User: The target is dihydroneopterin aldolase from Pseudomonadota: MAGHIGTIKMGRSLCQLITFVNKYAQNKAMPSTTKTDIVFIRDLIIEMSAGIYDHEKASNQRIIINITLDVECNAGKTISTINDVVSYEDITNTARQISLAKHYDLLEELAELLASACLENQRVHQVQIRIEKPDIITDVRTVGIEITRP

The starting nanobody is: QVQLVESGGGLVQAGGSLRLSCAASGATEGILTMTWFRQAPGKEREFVAAVRWSRGTTTYLPSVKGRFTISRDNAKNTVYLQMSSLKPEDTAVYYCGGALGPTATRESDVDYWGQGTQVTVSS

Predicted structure:
């Protein structure tokens, strides 16, 4: 999968360990103990216009969006302002507006726009976007794409 | 459902200044980048300047860099183009645009357009 660059093994119990050996060790600026927290939106349901088939262009369909953000960890820090946290409400509102803004022939385009929007906040280190068309193929629970950026 | 309304155009002498405004309203939360384009008579629409809404990062057409400044006012949901040292070749209809993505330097990047405002620079 060509979009799978620099993948860090998530779920290895601890993000803190997966980064350090990195081919980016020559940078020296990347501490191997960087911790992240997870901010997430689960199963955002949007009736929207997506797909290349005529029936998809003629009417909206149910789309399910999942967003997972690895954000800069606040452990051991004084949290003193709203700017110190990542707002899942803001992300949800932005995702809704992007999704409803136009017709998307390809879910990949929507996914890239959602990822770009999430990464505008510099405290977001990585985002995973999953977009599903659960109603489009008979006898399949769901189909879709999932991307991780950067 | 997004509306972009430009204002501030007009007639100005070469060497003069104008400030264009673009007020955004409606469902604007998805707009990542605001941009200005211009179109002179008989020519294609040309990128002028862009600003990333939250980061503030700016990009300029080389021929206007140093003379034009794009800026934003979050409280007024408004983007400005301050134009200085104007030349007759700056004469055009100036269009405000909004893009859902981080790039807004080509027409195809722009998802929403304003109606345009005329700028005329006389010799």
């Amino acid at each position: 999968m060509a979009g799978h660059i620099g993948t860090i093994k998530m779920g290895r119990s601890l993000c803190q360990l997966i980064t350090f050996v990195n081919k980016y060790a020559q940078n020296k600026a990347m501490p191997s103990t960087t911790k992240t927290d997870i901010v997430f939106i689960r199963d955002l349901i949007i009736e929207m216009s997506a797909g290349i088939y005529d029936h998809e262009k003629a009417s909206n369909q149910r789309i399910i969006i999942n967003i997972t953000l690895d954000v800069e960890c606040n452990a051991g820090k004084t949290i003193s302002t709203i700017n110190d946290v990542v707002s899942y409400e803001d992300i949800t509102n932005t995702a809704r507006q992007i999704s409803l803004a136009k017709h998307y022939d390809l879910l990949e385009e929507l996914a890239e726009l959602l990822a770009s929007a999430c990464l505008e906040n510099q405290r977001v280190h990585q985002v995973q976007i999953r977009i599903e068309k659960p109603d489009i193929i008979t006898d399949v629970r769901t189909v879709g794409i999932e991307i991780t950026r950067p | 459902q997004v509306q972009l309304v430009e204002s501030g155009g007009g007639l100005v002498q070469a060497g003069g200044s104008l400030r264009l405004s673009c007020a955004a309203s409606g469902a604007t939360e998805g707009i990542l980048t605001m941009t200005w384009f211009r179109q002179a008579p008989g020519k294609e629409r040309e990128f002028v300047a862009a600003v990333r809404w939250s980061r503030g990062t700016t990009t300029y057409l080389p021929s206007v860099k140093g003379r034009f400044t794009i800026s934003r006012d979050n409280a007024k949901n408004t983007v400005y183009l301050q134009m200085s040292s104007l030349k007759p070749e700056d004469t055009a209809v100036y269009y405000c645009g909004g893009a859902l993505g981080p790039t807004a330097t080509r027409e195809s990047d722009v998802d929403y357009w304003g109606q345009g405002t005329q700028v005329t620079v006389s010799s």

How does it sit?

Model: The structures and changes in binding here are all predicted, not measured. Numbering runs sequentially along each chain.

In CDR1, Leu32 rests against the target's helical Ser116 and Glu120. From CDR2, Arg52, Ser54 and Arg55 converge on that glutamate. In CDR3, Leu100 and Pro102 lie against target helices, while Asp111 pairs with the target's loop residue Lys102.

User: Binder Arg52 forms a salt bridge with target Glu120. Arg52→His: good idea or bad idea for binding?

Model: Bad idea; predicted binding drops sharply. The variant cannot be placed reliably. Histidine is shorter and mostly uncharged, so it probably cannot sustain the bridge.

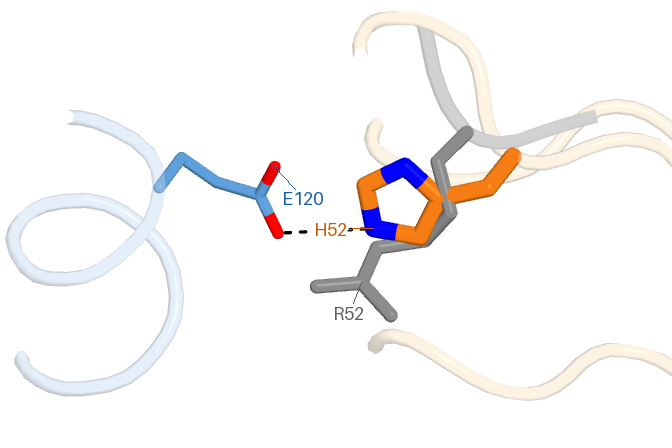
Arg52→His beside target Glu120, with the old side chain gray, the new one orange and the target's residues blue. These views use one predicted model apiece and draw its polar contacts as dashes; the text goes by what most predictions agree on, which may be fewer bonds.

User: Binder Glu29 and Gly30 graze target Thr94 and Gln97, while Arg55 bonds to target Glu120 and Leu119's backbone. Does Glu29→Arg + Gly30→Tyr + Arg55→His retain, exceed or fall short of the baseline's binding?

Model: It is predicted to fall far short. No dependable arrangement emerges. Losing arginine's bonds or crowding CDR1 could be responsible.

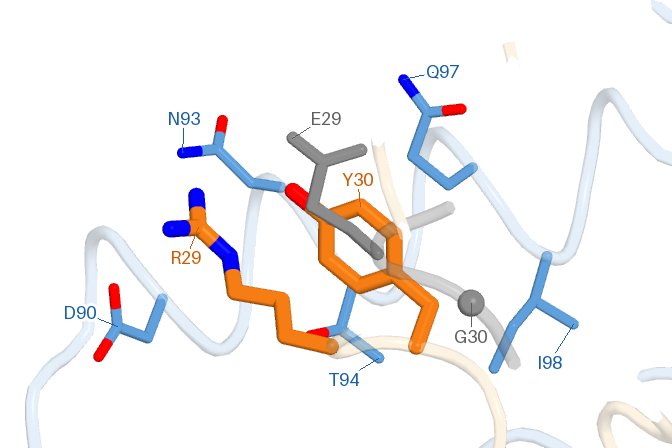
Glu29→Arg + Gly30→Tyr near target Asp90, Asn93, Thr94, Gln97 and Ile98.

User: Binder Leu32 leans on target Ser116 and Glu120. Is binding lower or higher after Leu32→Val?

Model: Much lower, as modelled. The placement becomes uncertain, perhaps because valine is too short to reach the helix.

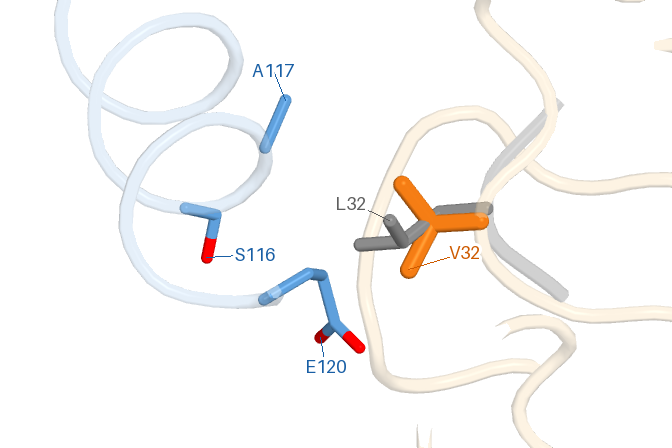
Leu32→Val with target Ser116, Ala117 and Glu120.

User: Binder Gly101 brushes target Leu113. Is Gly101→Tyr a stronger binder than the baseline?

Model: No, it is predicted to be far weaker. Its contacts are unresolved, but a bulky ring may crowd the interface or distort CDR3.

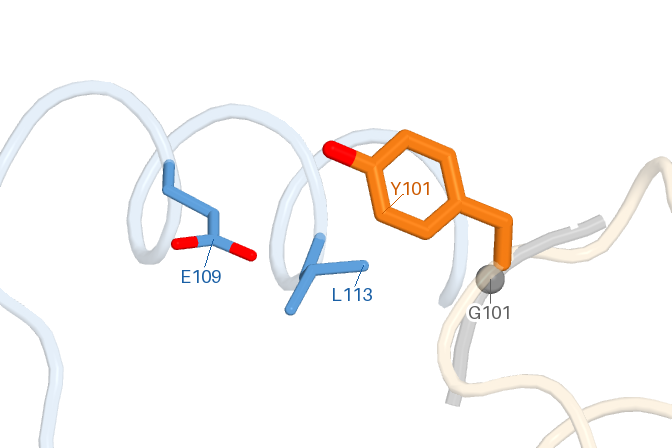
Gly101→Tyr with target Glu109 and Leu113.

User: Binder Leu100 packs against target Ala101 and Leu113, Gly30 skims the helix around target Gln97, and binder Tyr112 just reaches that alanine. Is Gly30→Asp + Leu100→Tyr + Tyr112→Trp a gain, a loss or neutral?

Model: A large predicted loss, with no trustworthy fit. Tyrosine may be too big for leucine's nonpolar patch, though any of these edits could contribute.

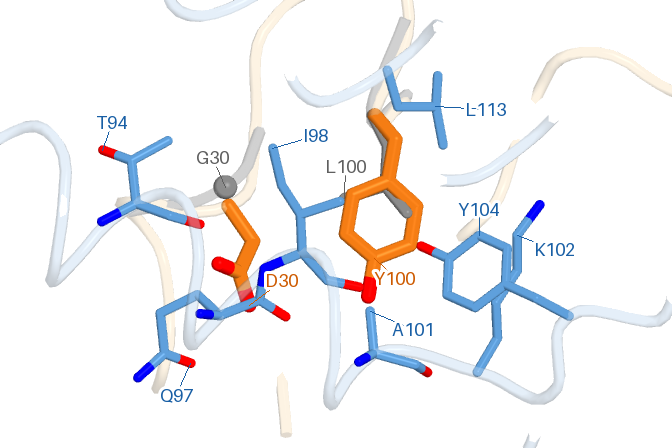
Gly30→Asp + Leu100→Tyr, laid onto the earlier pose, near target Gln97, Ala101 and Leu113.

User: Binder Ser54 hydrogen-bonds to target Glu120, Arg55 bridges to it, and binder Asp111 pairs with target Lys102. Is Ser54→Gly + Arg55→Ile + Asp111→Leu worse than the baseline?

Model: Yes, computed binding is much worse. The complex is poorly defined, plausibly because none of the new side chains can make those polar bonds.

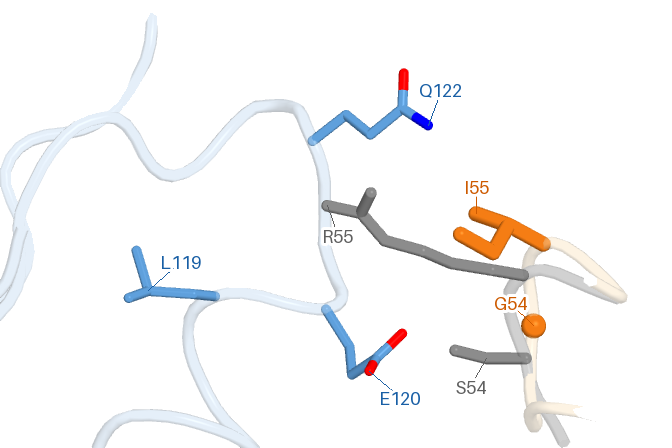
Ser54→Gly + Arg55→Ile, laid onto the earlier pose, near target Leu119, Glu120 and Gln122.

User: Binder Glu29 only grazes target Thr94 and Gln97. Glu29→Met: good idea or bad?

Model: Good idea; predicted affinity rises, and this becomes the baseline. Met29 makes no lasting target contact, and binder Ser54 loses its hydrogen bond to target Glu120, so the contacts don't explain the gain.

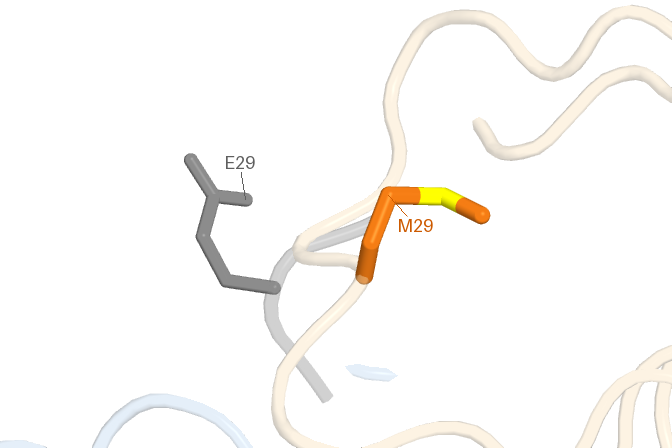
Glu29→Met, with the old binder laid onto the new pose and no target residue near enough to draw.

User: Binder Ser54 now brushes target Glu120, Arg55 packs against it and bonds to its backbone, and binder Asp111 bridges to target Lys102. Does Ser54→Met + Arg55→Ser + Asp111→Ser retain, exceed or fall short of baseline binding?

Model: It falls far short in the prediction. No clear binding mode appears. The serines probably lack the reach and charge of the residues they replace, though this step cannot separate the edits.

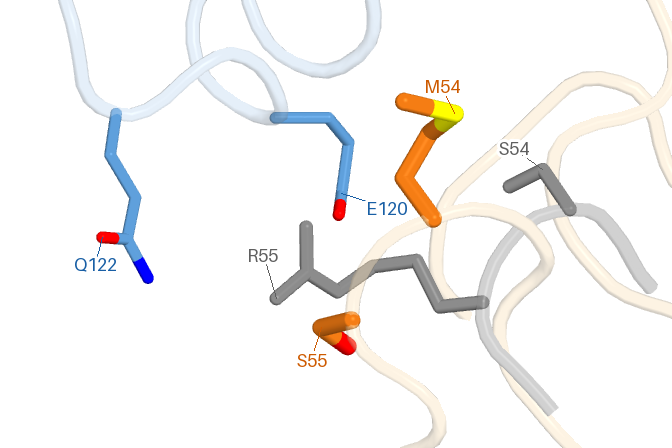
Ser54→Met + Arg55→Ser with target Glu120 and Gln122.

User: Binder Ser54 skims target Glu120, Leu100 meets target Ala101, Lys102 and Leu113, and Pro102 rests on target Ser116. Is binding lower or higher after Ser54→His + Leu100→Phe + Pro102→Leu?

Model: Expected binding is far lower, and the nanobody's position is unclear. Adding a ring and removing proline's rigidity may reshape CDR3, but no single edit can be blamed.

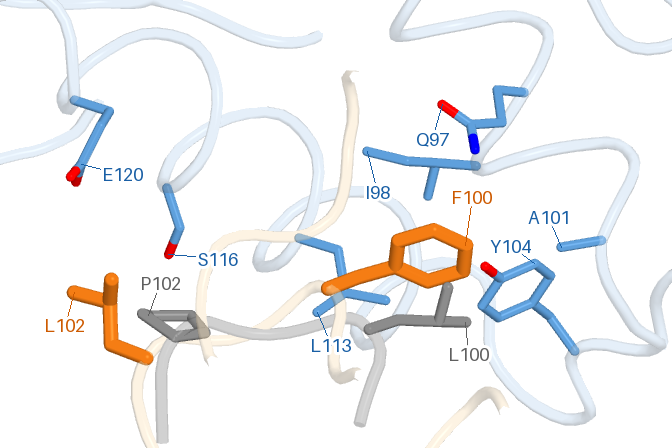
Leu100→Phe + Pro102→Leu near target Ala101, Leu113 and Ser116.

User: Binder Asp111 pairs with target Lys102 but lies near the like-charged target Glu109. Is Asp111→Val stronger than the baseline?

Model: No, it is modelled as much weaker. Valine packs against target Ala101 and Lys102, and the nanobody shifts, adding CDR1 contacts with target Thr94, Gln97 and Ala117. The salt bridge seems to be worth more than those contacts and any relief from repulsion.

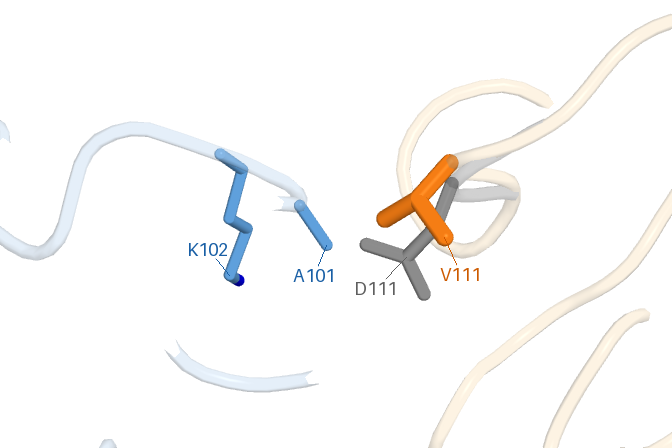
Asp111→Val beside target Ala101 and Lys102, with the old binder laid onto the new pose.

User: Binder Thr28 sits against target Gln97. Label Thr28→Leu as gain, loss or neutral.

Model: A large loss in predicted binding. Leucine touches target Gln97 and Ala101, and binder Ser54 regains its hydrogen bond to target Glu120. These contacts leave the drop unexplained.

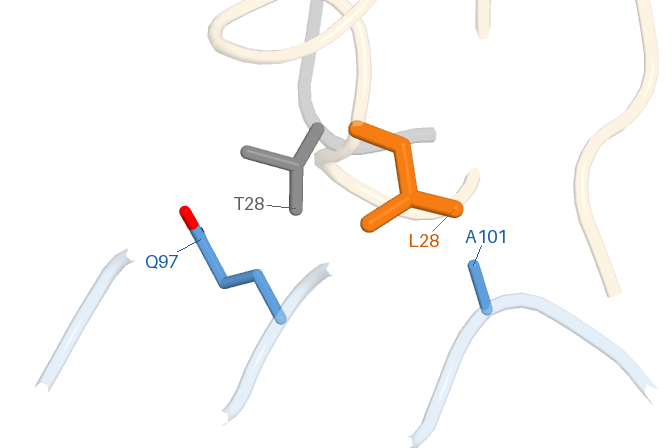
Thr28→Leu with target Gln97 and Ala101.

User: Binder Gly30, Trp53 and Thr103 have no consistent target contact in the baseline. Is Gly30→Ala + Trp53→Met + Thr103→Gly worse at binding?

Model: No, it is predicted to be better, and all three edits join the baseline. Ala30 packs against target Gln97 and Ile98, with a backbone hydrogen bond to the glutamine, and Met29 now reaches target Asp90. Binder Met53 and Gly103 stay disengaged. A small methyl group may help seat CDR1 on the helix, but the credit belongs to the set.

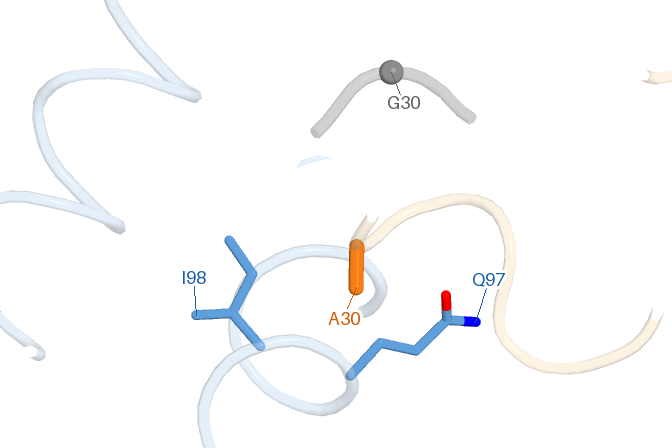
Gly30→Ala beside target Gln97 and Ile98, with the old binder laid onto the new pose.

User: Binder Ile31 has no stable hold on the target. Ile31→Leu: good idea or bad?

Model: Bad idea; computed binding drops steeply. Leucine reaches target Thr94, Gln97 and Ile98, and CDR2 gains hydrogen bonds. However, binder Ala27 leaves target Gln97, and Met29 leaves target Asp90 and Asn93. Accommodating leucine may pull the rest of CDR1 out of place.

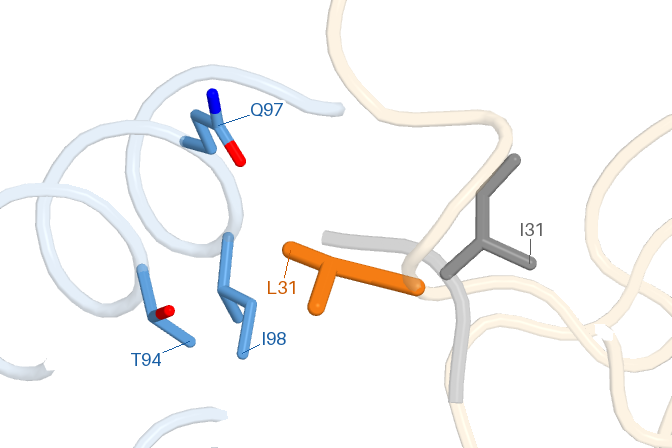
Ile31→Leu with target Thr94, Gln97 and Ile98.

User: Binder Leu32 now lies against target Ser116, Ala117 and Glu120. Does Leu32→Ile retain, exceed or fall short of baseline binding?

Model: It is expected to fall short. Isoleucine touches the same residues, and binder Ser54 gains a hydrogen bond to target Glu120. Like valine, isoleucine branches close to the backbone, which may fit this surface less well.

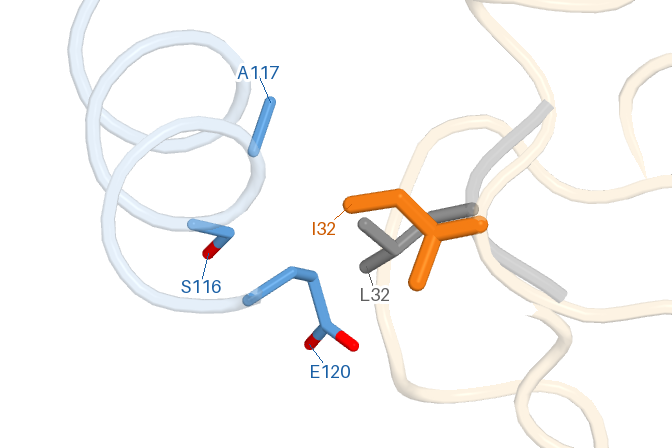
Leu32→Ile with target Ser116, Ala117 and Glu120.

User: Binder Ser54 makes only glancing contact with target Glu120. Is Ser54→Lys stronger than the baseline?

Model: Yes, it is predicted to be stronger, and the edit is kept. Lysine packs along target Glu120. Its length and positive charge probably suit that acidic spot, although it forms no salt bridge.

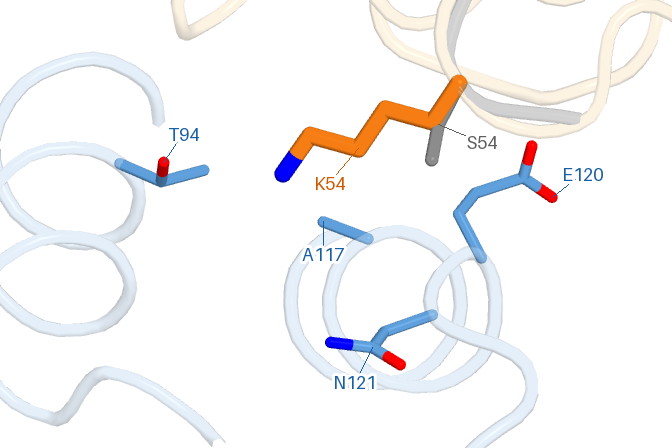
Ser54→Lys with target Thr94, Ala117, Glu120 and Asn121.

User: Which design is best overall?

Model: The one carrying Glu29→Met + Gly30→Ala + Trp53→Met + Ser54→Lys + Thr103→Gly. It has a confidently modelled interface and is predicted to bind far better than the start.

Its sequence is: QVQLVESGGGLVQAGGSLRLSCAASGATMAILTMTWFRQAPGKEREFVAAVRMKRGTTTYLPSVKGRFTISRDNAKNTVYLQMSSLKPEDTAVYYCGGALGPGATRESDVDYWGQGTQVTVSS

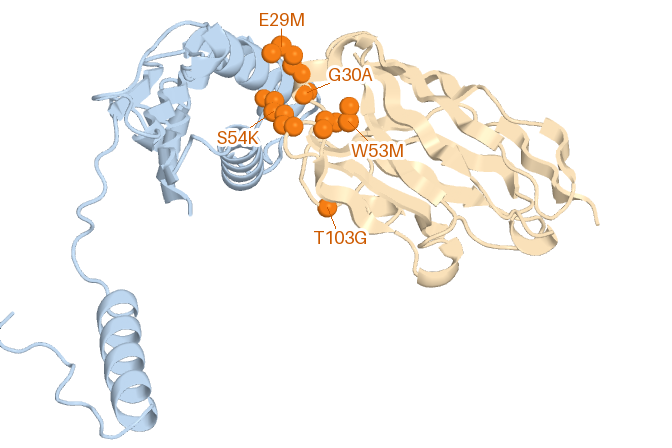
The whole final complex, with the target pale blue, the binder pale orange and the changed side chains as orange spheres.

User: What does this target want from a binder?

Model: The predictions favor long, positive side chains around target Glu120: Arg52 and Arg55 for salt bridges, and Lys54 for packing. They also favor an acidic Asp111 opposite target Lys102. Leucine suits binder position 32, against target Ser116 and Ala117, and position 100, against target Ala101 and Leu113. Along the target helix from Asp90 to Ile98, the favored design uses small Ala27 and Ala30 with flexible Met29, supported by backbone hydrogen bonds to target Gln97.

They disfavor removing the salt bridges, branching near the backbone at binder position 32, tyrosine at 101, and leucine at 28 or 31. Aromatic rings at 100 are suspect too, though they appear only alongside other edits. Extra contacts alone do not ensure better predicted binding.